# Editing a minibinder against an actinomycete metal-dependent phosphohydrolase

The binder covers a surface made of a loop rich in glycine, proline and serine and a neighbouring helical region with both hydrophobic and charged side chains. The target is a metal-dependent phosphohydrolase from Actinomycetes, and the design is a 64-residue minibinder.

Target sequence: MTCAHDDQLVRRWVELAGEPAARFGRELISRYREPHRRYHTAEHLARMLDFVDFLEAGAESSGPVPRTPSIAVRYAVWFHDAVYQVDGPGSSGPGNEERSARLAGEVLRAMGLPGALAVEVSRLVRCTAEHRVHTTDHDGAVLCDADLAILGSGDRAYRRYAEQIRQEYRAVPEPQFRAGRAAVLRSLLGRIAIYNTARARALLESKARVNIAAELERLTTRA

Starting binder: MEKKLNPPKDKNPNLKDFETEPISWDEYEELAGSDSEVPPSPLSQVFLLKDKDGNLFAAIFSFL

Backbone model:
Amino acid sequence: MTCAHDDQLVRRWVELAGEPAARFGRELISRYREPHRRYHTAEHLARMLDFVDFLEAGAESSGPVPRTPSIAVRYAVWFHDAVYQVDGPGSSGPGNEERSARLAGEVLRAMGLPGALAVEVSRLVRCTAEHRVHTTDHDGAVLCDADLAILGSGDRAYRRYAEQIRQEYRAVPEPQFRAGRAAVLRSLLGRIAIYNTARARALLESKARVNIAAELERLTTRA
Amino acid sequence: MEKKLNPPKDKNPNLKDFETEPISWDEYEELAGSDSEVPPSPLSQVFLLKDKDGNLFAAIFSFL
């Protein structure tokens, strides 16, 4: 399984970035294989790339002006969780999303890509901190919806995801984890819409709300 | 009381070695001061951490 996903991911990276940049893709894949990751793994990366393809295929073909697939969004997928640390104190310094955005800017420039692309990819990665974008930010909407697609999954997949998150935060004591996760899930549920694209809303919004509400009940019944 | 957060660490110790409590983003910003590079987010939770020596740190988690 891991070997098959890595081969597919290397091919996807080379299609995006070119053969001369292959080592950067392998370095990114190694980050998504770090032993503390349970959900935020190479599998998440691969699923997210697939969902971006899905969202762009639907939105691009039905719009008044056809859109080409965004290389910026795909770079942003690769970098958005490239830095992922969940242990210990991270007092006033930058969080995971900001560190990932800075890494994206540094690596894309090291690859010789245009500065404007590096800036846009870094901006897109930063959008994954809140998963809320302006109505004109089509690329941000696609990226953020792909990142949250798991929330609208079937019951078994959602429960597996929730357990994987618990495992990633295993150093956080149970009362603090329960309170913190519940607070974040309540914030999502309080939004008029969780998803930014019409296609993701139609496909995922109702199930995501059912899943989140069910988890909130599980998180609060032991308090 | 003038409590200040200690500088962030790249290699984080186990959170089980800390006393932890949730704090608001307003409390975090006051403790972190003007040097904070982390904007408030409704999709993140802030915890105040205190080690055995009384040093204060913060942890900011999305839990997503």

All structures and binding outcomes here come from computation, and none has been measured. Each variant makes one edit to the running best, initially the starting binder.

## Aspartate in place of Pro42

Binder loop residue Pro42 makes a backbone hydrogen bond to target Ser187. With aspartate here, predicted binding is stronger, and the variant becomes the running best. Asp42 keeps that bond, rests against Ser187 and forms salt bridges with target Arg132 and Arg191. Pairing a carboxylate with these two positive charges probably explains the gain.

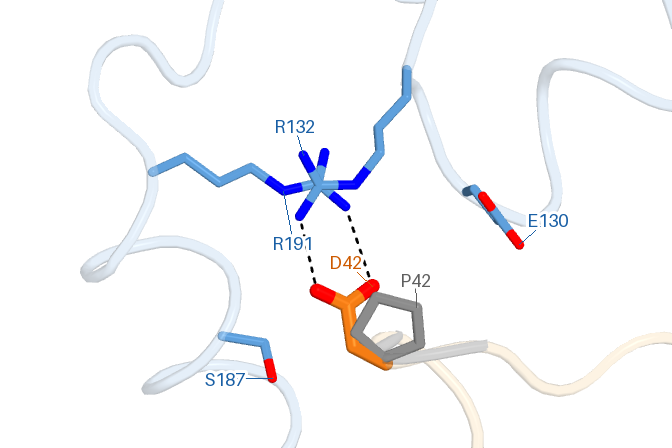
Aspartate (orange) in place of binder Pro42 (gray), with target Glu130, Arg132, Ser187 and Arg191 in blue. These views use one predicted model apiece and draw its polar contacts as dashes; the text counts only contacts that most of the models share.

## Arginine in place of Leu5

Leu5, in the binder's N-terminal loop, lies against target Ser92. Arginine is predicted to destabilize the complex severely, so leucine stays. The variant cannot be placed reliably on the target, which leaves no contacts to interpret. A long, charged side chain may simply fit poorly here.

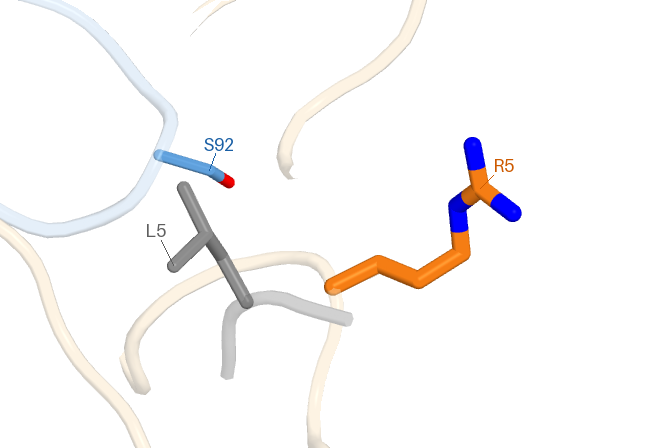
Arginine in place of binder Leu5, overlaid on the earlier design's pose beside target Ser92.

## Tryptophan in place of Thr20

Thr20, on the binder's first strand, hydrogen-bonds to target Gln176. The modelled interaction gets stronger with tryptophan, and the edit is carried forward. Trp20 gives up the hydrogen bonding and lies against target Val172, Pro173 and Gln176. Covering this largely nonpolar patch seems to be worth more than the polar contact.

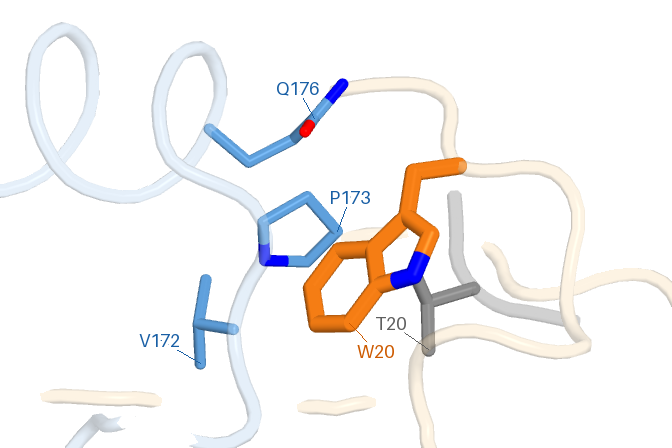
Tryptophan in place of binder Thr20, with target Val172, Pro173 and Gln176.

## Arginine in place of Phe63

Near the binder's C-terminus, Phe63 nestles among target Tyr169, Phe177, Gly180 and Arg181, while its backbone hydrogen-bonds to Tyr169 and Arg181. Predicted binding is far weaker with arginine, and the edit is dropped. No dependable binding arrangement emerges. The likely cost is putting a charge where a ring sat among aromatic neighbours.

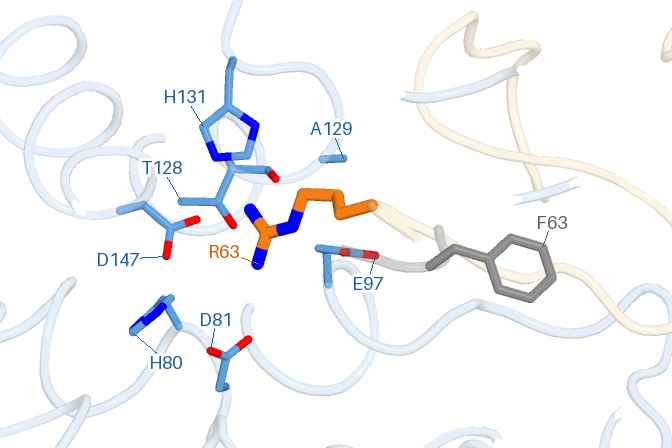
Arginine in place of binder Phe63, overlaid on the earlier design's pose, with target residues including His80, Asp81, Glu97, His131 and Asp147.

## Aspartate in place of Pro13

Binder loop residue Pro13 touches target Pro89. Aspartate leaves predicted binding about the same, so the running best stands. Asp13 has no consistent target partner, but binder Phe18 now reaches Pro89, which may offset the loss.

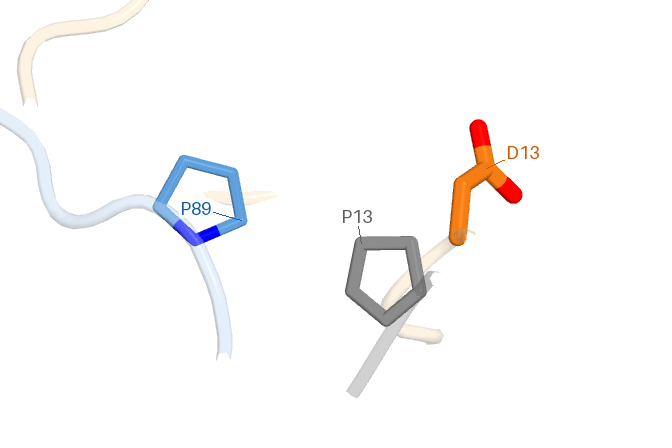
Aspartate in place of binder Pro13, with target Pro89.

## Tyrosine in place of Phe47

On the binder's second strand, Phe47 rests against target Gln176. The modelled interaction is essentially unchanged with tyrosine, and phenylalanine stays. Tyr47 keeps the contact and adds a hydrogen bond to the Gln176 backbone. That bond may only repay the cost of taking the hydroxyl out of water.

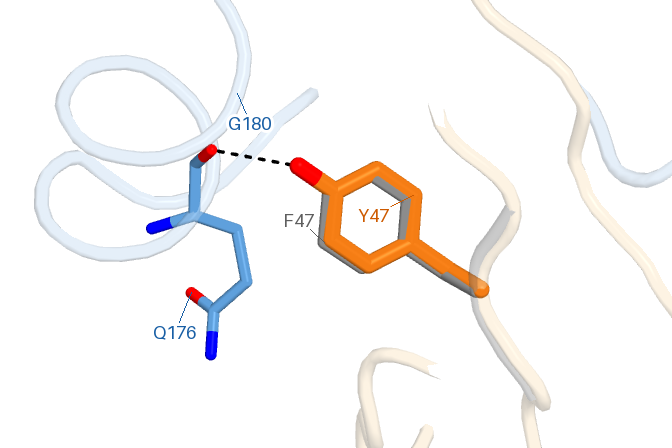
Tyrosine in place of binder Phe47, with target Gln176 and Gly180.

## Arginine in place of Glu37

Binder loop residue Glu37 has three target partners: a salt bridge with Arg102, a backbone hydrogen bond with Ser92 and packing against Pro94. Reversing its charge makes little difference to predicted binding, and the edit is not kept. Arg37 holds no steady contact with the target, suggesting that the glutamate's interactions contribute little overall.

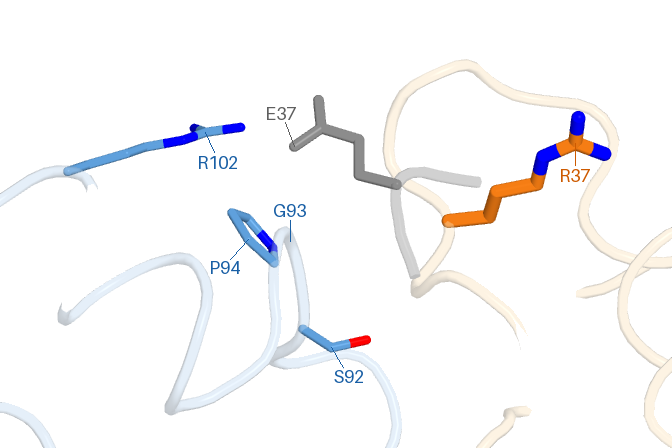
Arginine in place of binder Glu37, with target Ser92, Gly93, Pro94 and Arg102.

## Valine in place of Ala59

Ala59, on the binder's third strand, only grazes target Gly90. With valine, the complex is predicted to be about as stable as before, so alanine remains. Val59 reaches target Pro89, but this extra nonpolar contact is apparently too small to matter.

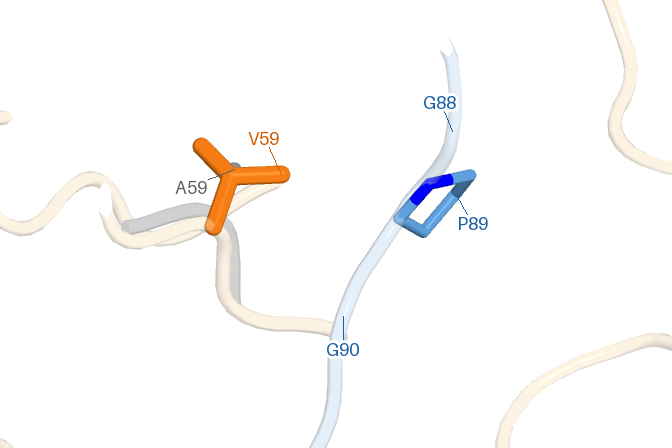
Valine in place of binder Ala59, with target Gly88, Pro89 and Gly90.

## Isoleucine in place of Leu15

From a binder loop, Leu15 touches target Gly88, Pro89 and Ala171. Predicted binding holds level with isoleucine, and the running best is unchanged. Ile15 meets the same residues, so the site seems to accept either branching pattern in a hydrophobic side chain of this size.

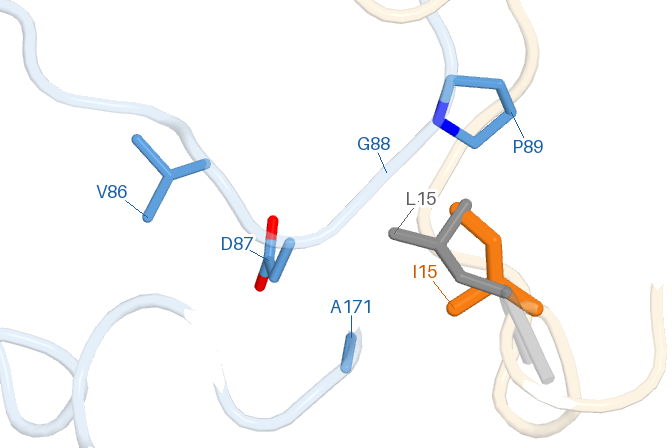
Isoleucine in place of binder Leu15, with target Val86, Asp87, Gly88, Pro89 and Ala171.

## Tyrosine in place of Phe57

Phe57, on the binder's third strand, sits against target Pro89. Tyrosine has no appreciable effect on the modelled interaction and is not carried forward. Tyr57 touches target Gly90 as well as Pro89. The ring common to both side chains probably supplies whatever this position contributes.

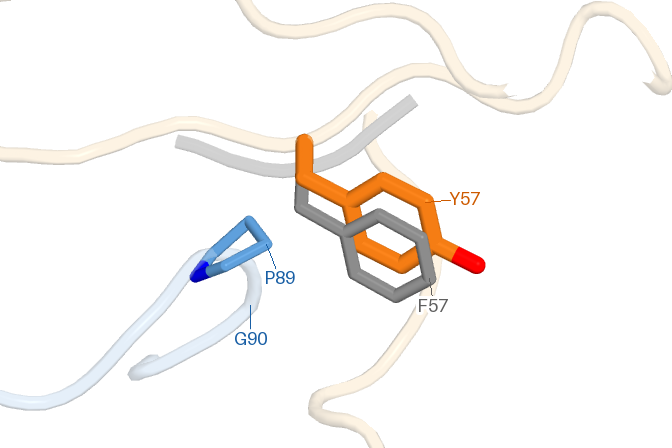
Tyrosine in place of binder Phe57, with target Pro89 and Gly90.

## Tyrosine in place of Pro13

The binder's Pro13 still lies against target Pro89. Tyrosine is predicted to stabilize the complex, and this variant becomes the running best. Tyr13 keeps the same partner. Elsewhere, binder Lys16 gains contact with target Pro173, while target Ser91 gains contact with binder Tyr28 and a backbone hydrogen bond with binder Ala58. Aromatic rings stack well on proline, which could explain why tyrosine helps where aspartate does not, though the other shifts may contribute.

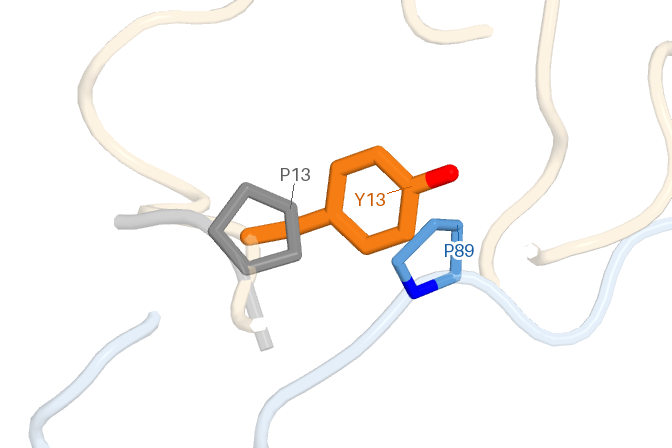
Tyrosine in place of binder Pro13, with target Pro89.

## Arginine in place of Leu15

Binder Leu15 now contacts target Asp87, Gly88 and Ala171. The modelled interaction gets much weaker with arginine, so leucine is retained. Arg15 still touches Ala171 and hydrogen-bonds to the backbone of target Arg170 and Val172, but it comes close to target Arg166. Charge repulsion and the loss of a hydrophobic side chain probably outweigh the new bonds, consistent with the tolerance for isoleucine.

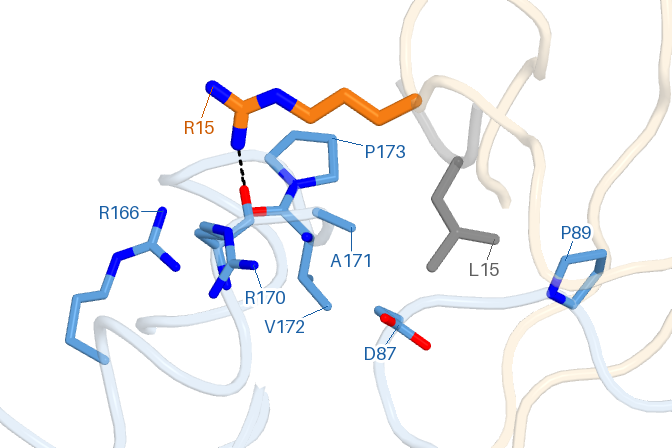
Arginine in place of binder Leu15, with target residues including Arg166, Arg170, Ala171 and Val172.

## Leucine in place of Phe47

The ring of binder Phe47 lies on target Gln176. Leucine makes predicted binding far weaker and is discarded. Leu47 touches target Val172 and Gln176, but binder Leu5 and Asn6 lose their hold on target Ser91, and binder Lys16 leaves target Ala171. Since tyrosine is tolerated, a flat aromatic ring may be needed to seat this strand.

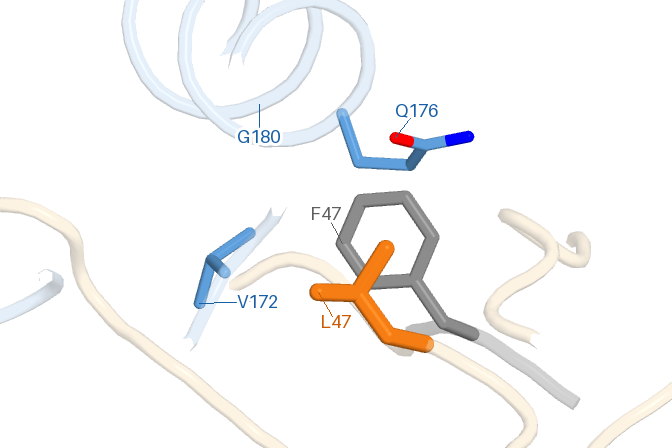
Leucine in place of binder Phe47, with target Val172, Gln176 and Gly180.

## Serine in place of Pro40

Binder loop residue Pro40 makes only glancing contact with target Glu130. Predicted binding is much the same with serine, and proline stays. Ser40 is equally peripheral, and the loop does not appear to depend on proline's rigidity here.

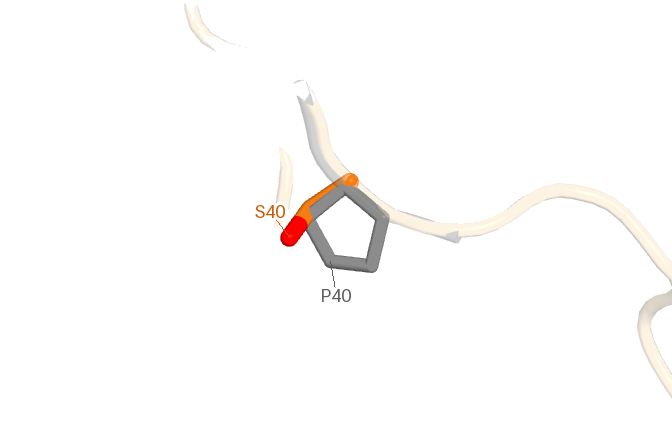
Serine in place of binder Pro40, with no target residue near enough to be drawn.

## Leucine in place of Gln45

Gln45, on the binder's second strand, meets Gly180 and Ala183 on a target helix. Leucine is predicted to destabilize the complex substantially, so the running best stands. Leu45 touches the same pair, and the local contacts do not explain the result. Binder Leu5 and Asn6 again detach from target Ser91, which may reflect a wider shift in how the binder sits.

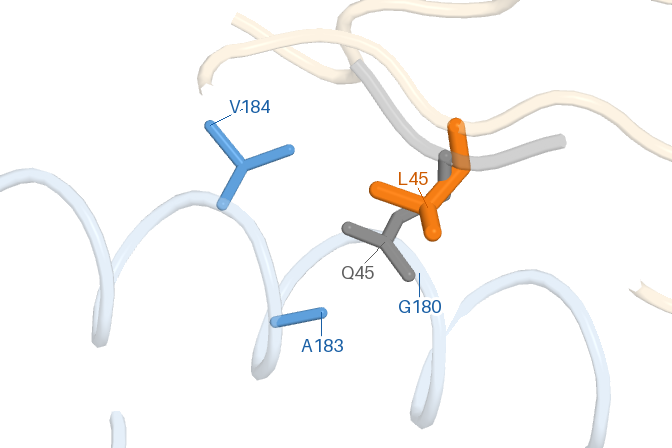
Leucine in place of binder Gln45, with target Gly180, Ala183 and Val184.

## Valine in place of Leu43

Binder loop residue Leu43 fits among target Glu130, His131, Val184, Leu188 and Arg191. With valine, predicted binding is much weaker, and the edit is rejected. Val43 no longer reaches His131 or Arg191, and the contacts of binder Leu5 and Asn6 with target Ser91 also disappear. The shorter side chain probably underfills the pocket.

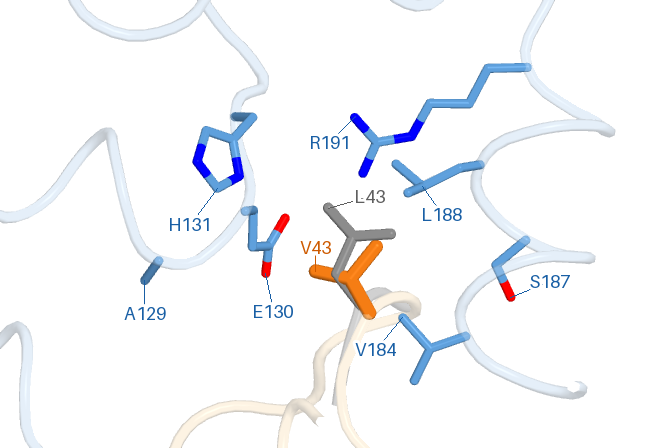
Valine in place of binder Leu43, with target residues including Glu130, His131, Val184, Leu188 and Arg191.

## Leucine in place of Ile60

Ile60, on the binder's third strand, just brushes target Ser91. The modelled interaction gets far weaker with leucine, so isoleucine is kept. Leu60 has equally little direct contact, but Ser91 loses its packing with binder Leu5 and hydrogen bonds from the backbones of binder Asn6 and Ala58. The effect may be indirect: beta-branched residues favor strands, and isoleucine could help keep this one in shape.

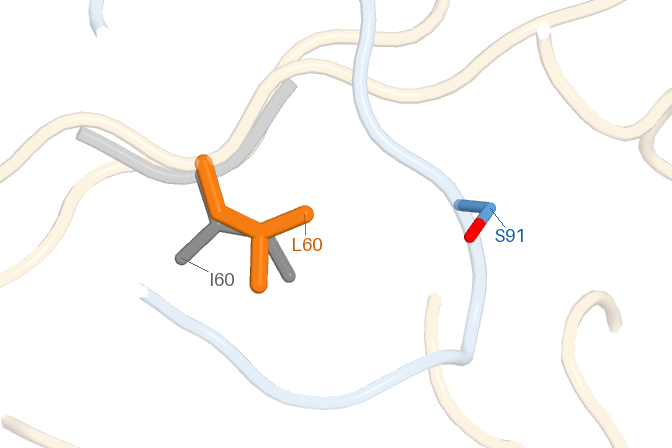
Leucine in place of binder Ile60, with target Ser91.

## The resulting design and what the target wants

The overall best design has tyrosine in place of Pro13, tryptophan in place of Thr20 and aspartate in place of Pro42. Its predicted binding is far stronger than the starting binder's, and its interface is modelled with confidence.

Final binder: MEKKLNPPKDKNYNLKDFEWEPISWDEYEELAGSDSEVPPSDLSQVFLLKDKDGNLFAAIFSFL

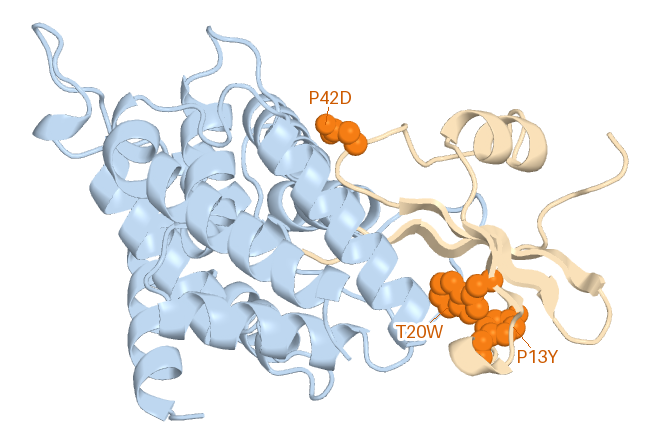
The whole final complex, with the target in pale blue, the binder in pale orange and binder Tyr13, Trp20 and Asp42 as orange spheres.

The predictions favor aromatic side chains at several binder positions: 13 against target Pro89, 20 over target Val172 and Pro173, 47 on target Gln176, and 63 beside target Tyr169 and Phe177. They also favor a negative charge at binder position 42, facing target Arg132 and Arg191, with leucine's full reach at binder position 43. Leucine and isoleucine both suit binder position 15.

Keeping binder Leu5, Gln45 and Ile60 is favored too, for less certain reasons, as is preserving the contacts around target Ser91, which several variants with much weaker predicted binding lose. Binder positions 37, 40, 57 and 59 each tolerate the one edit tried, without benefit. The predictions argue against arginine at binder positions 5, 15 and 63, and against assuming that a mild-looking edit is safe: valine at 43 and leucine at 45, 47 or 60 each weaken the modelled interaction sharply.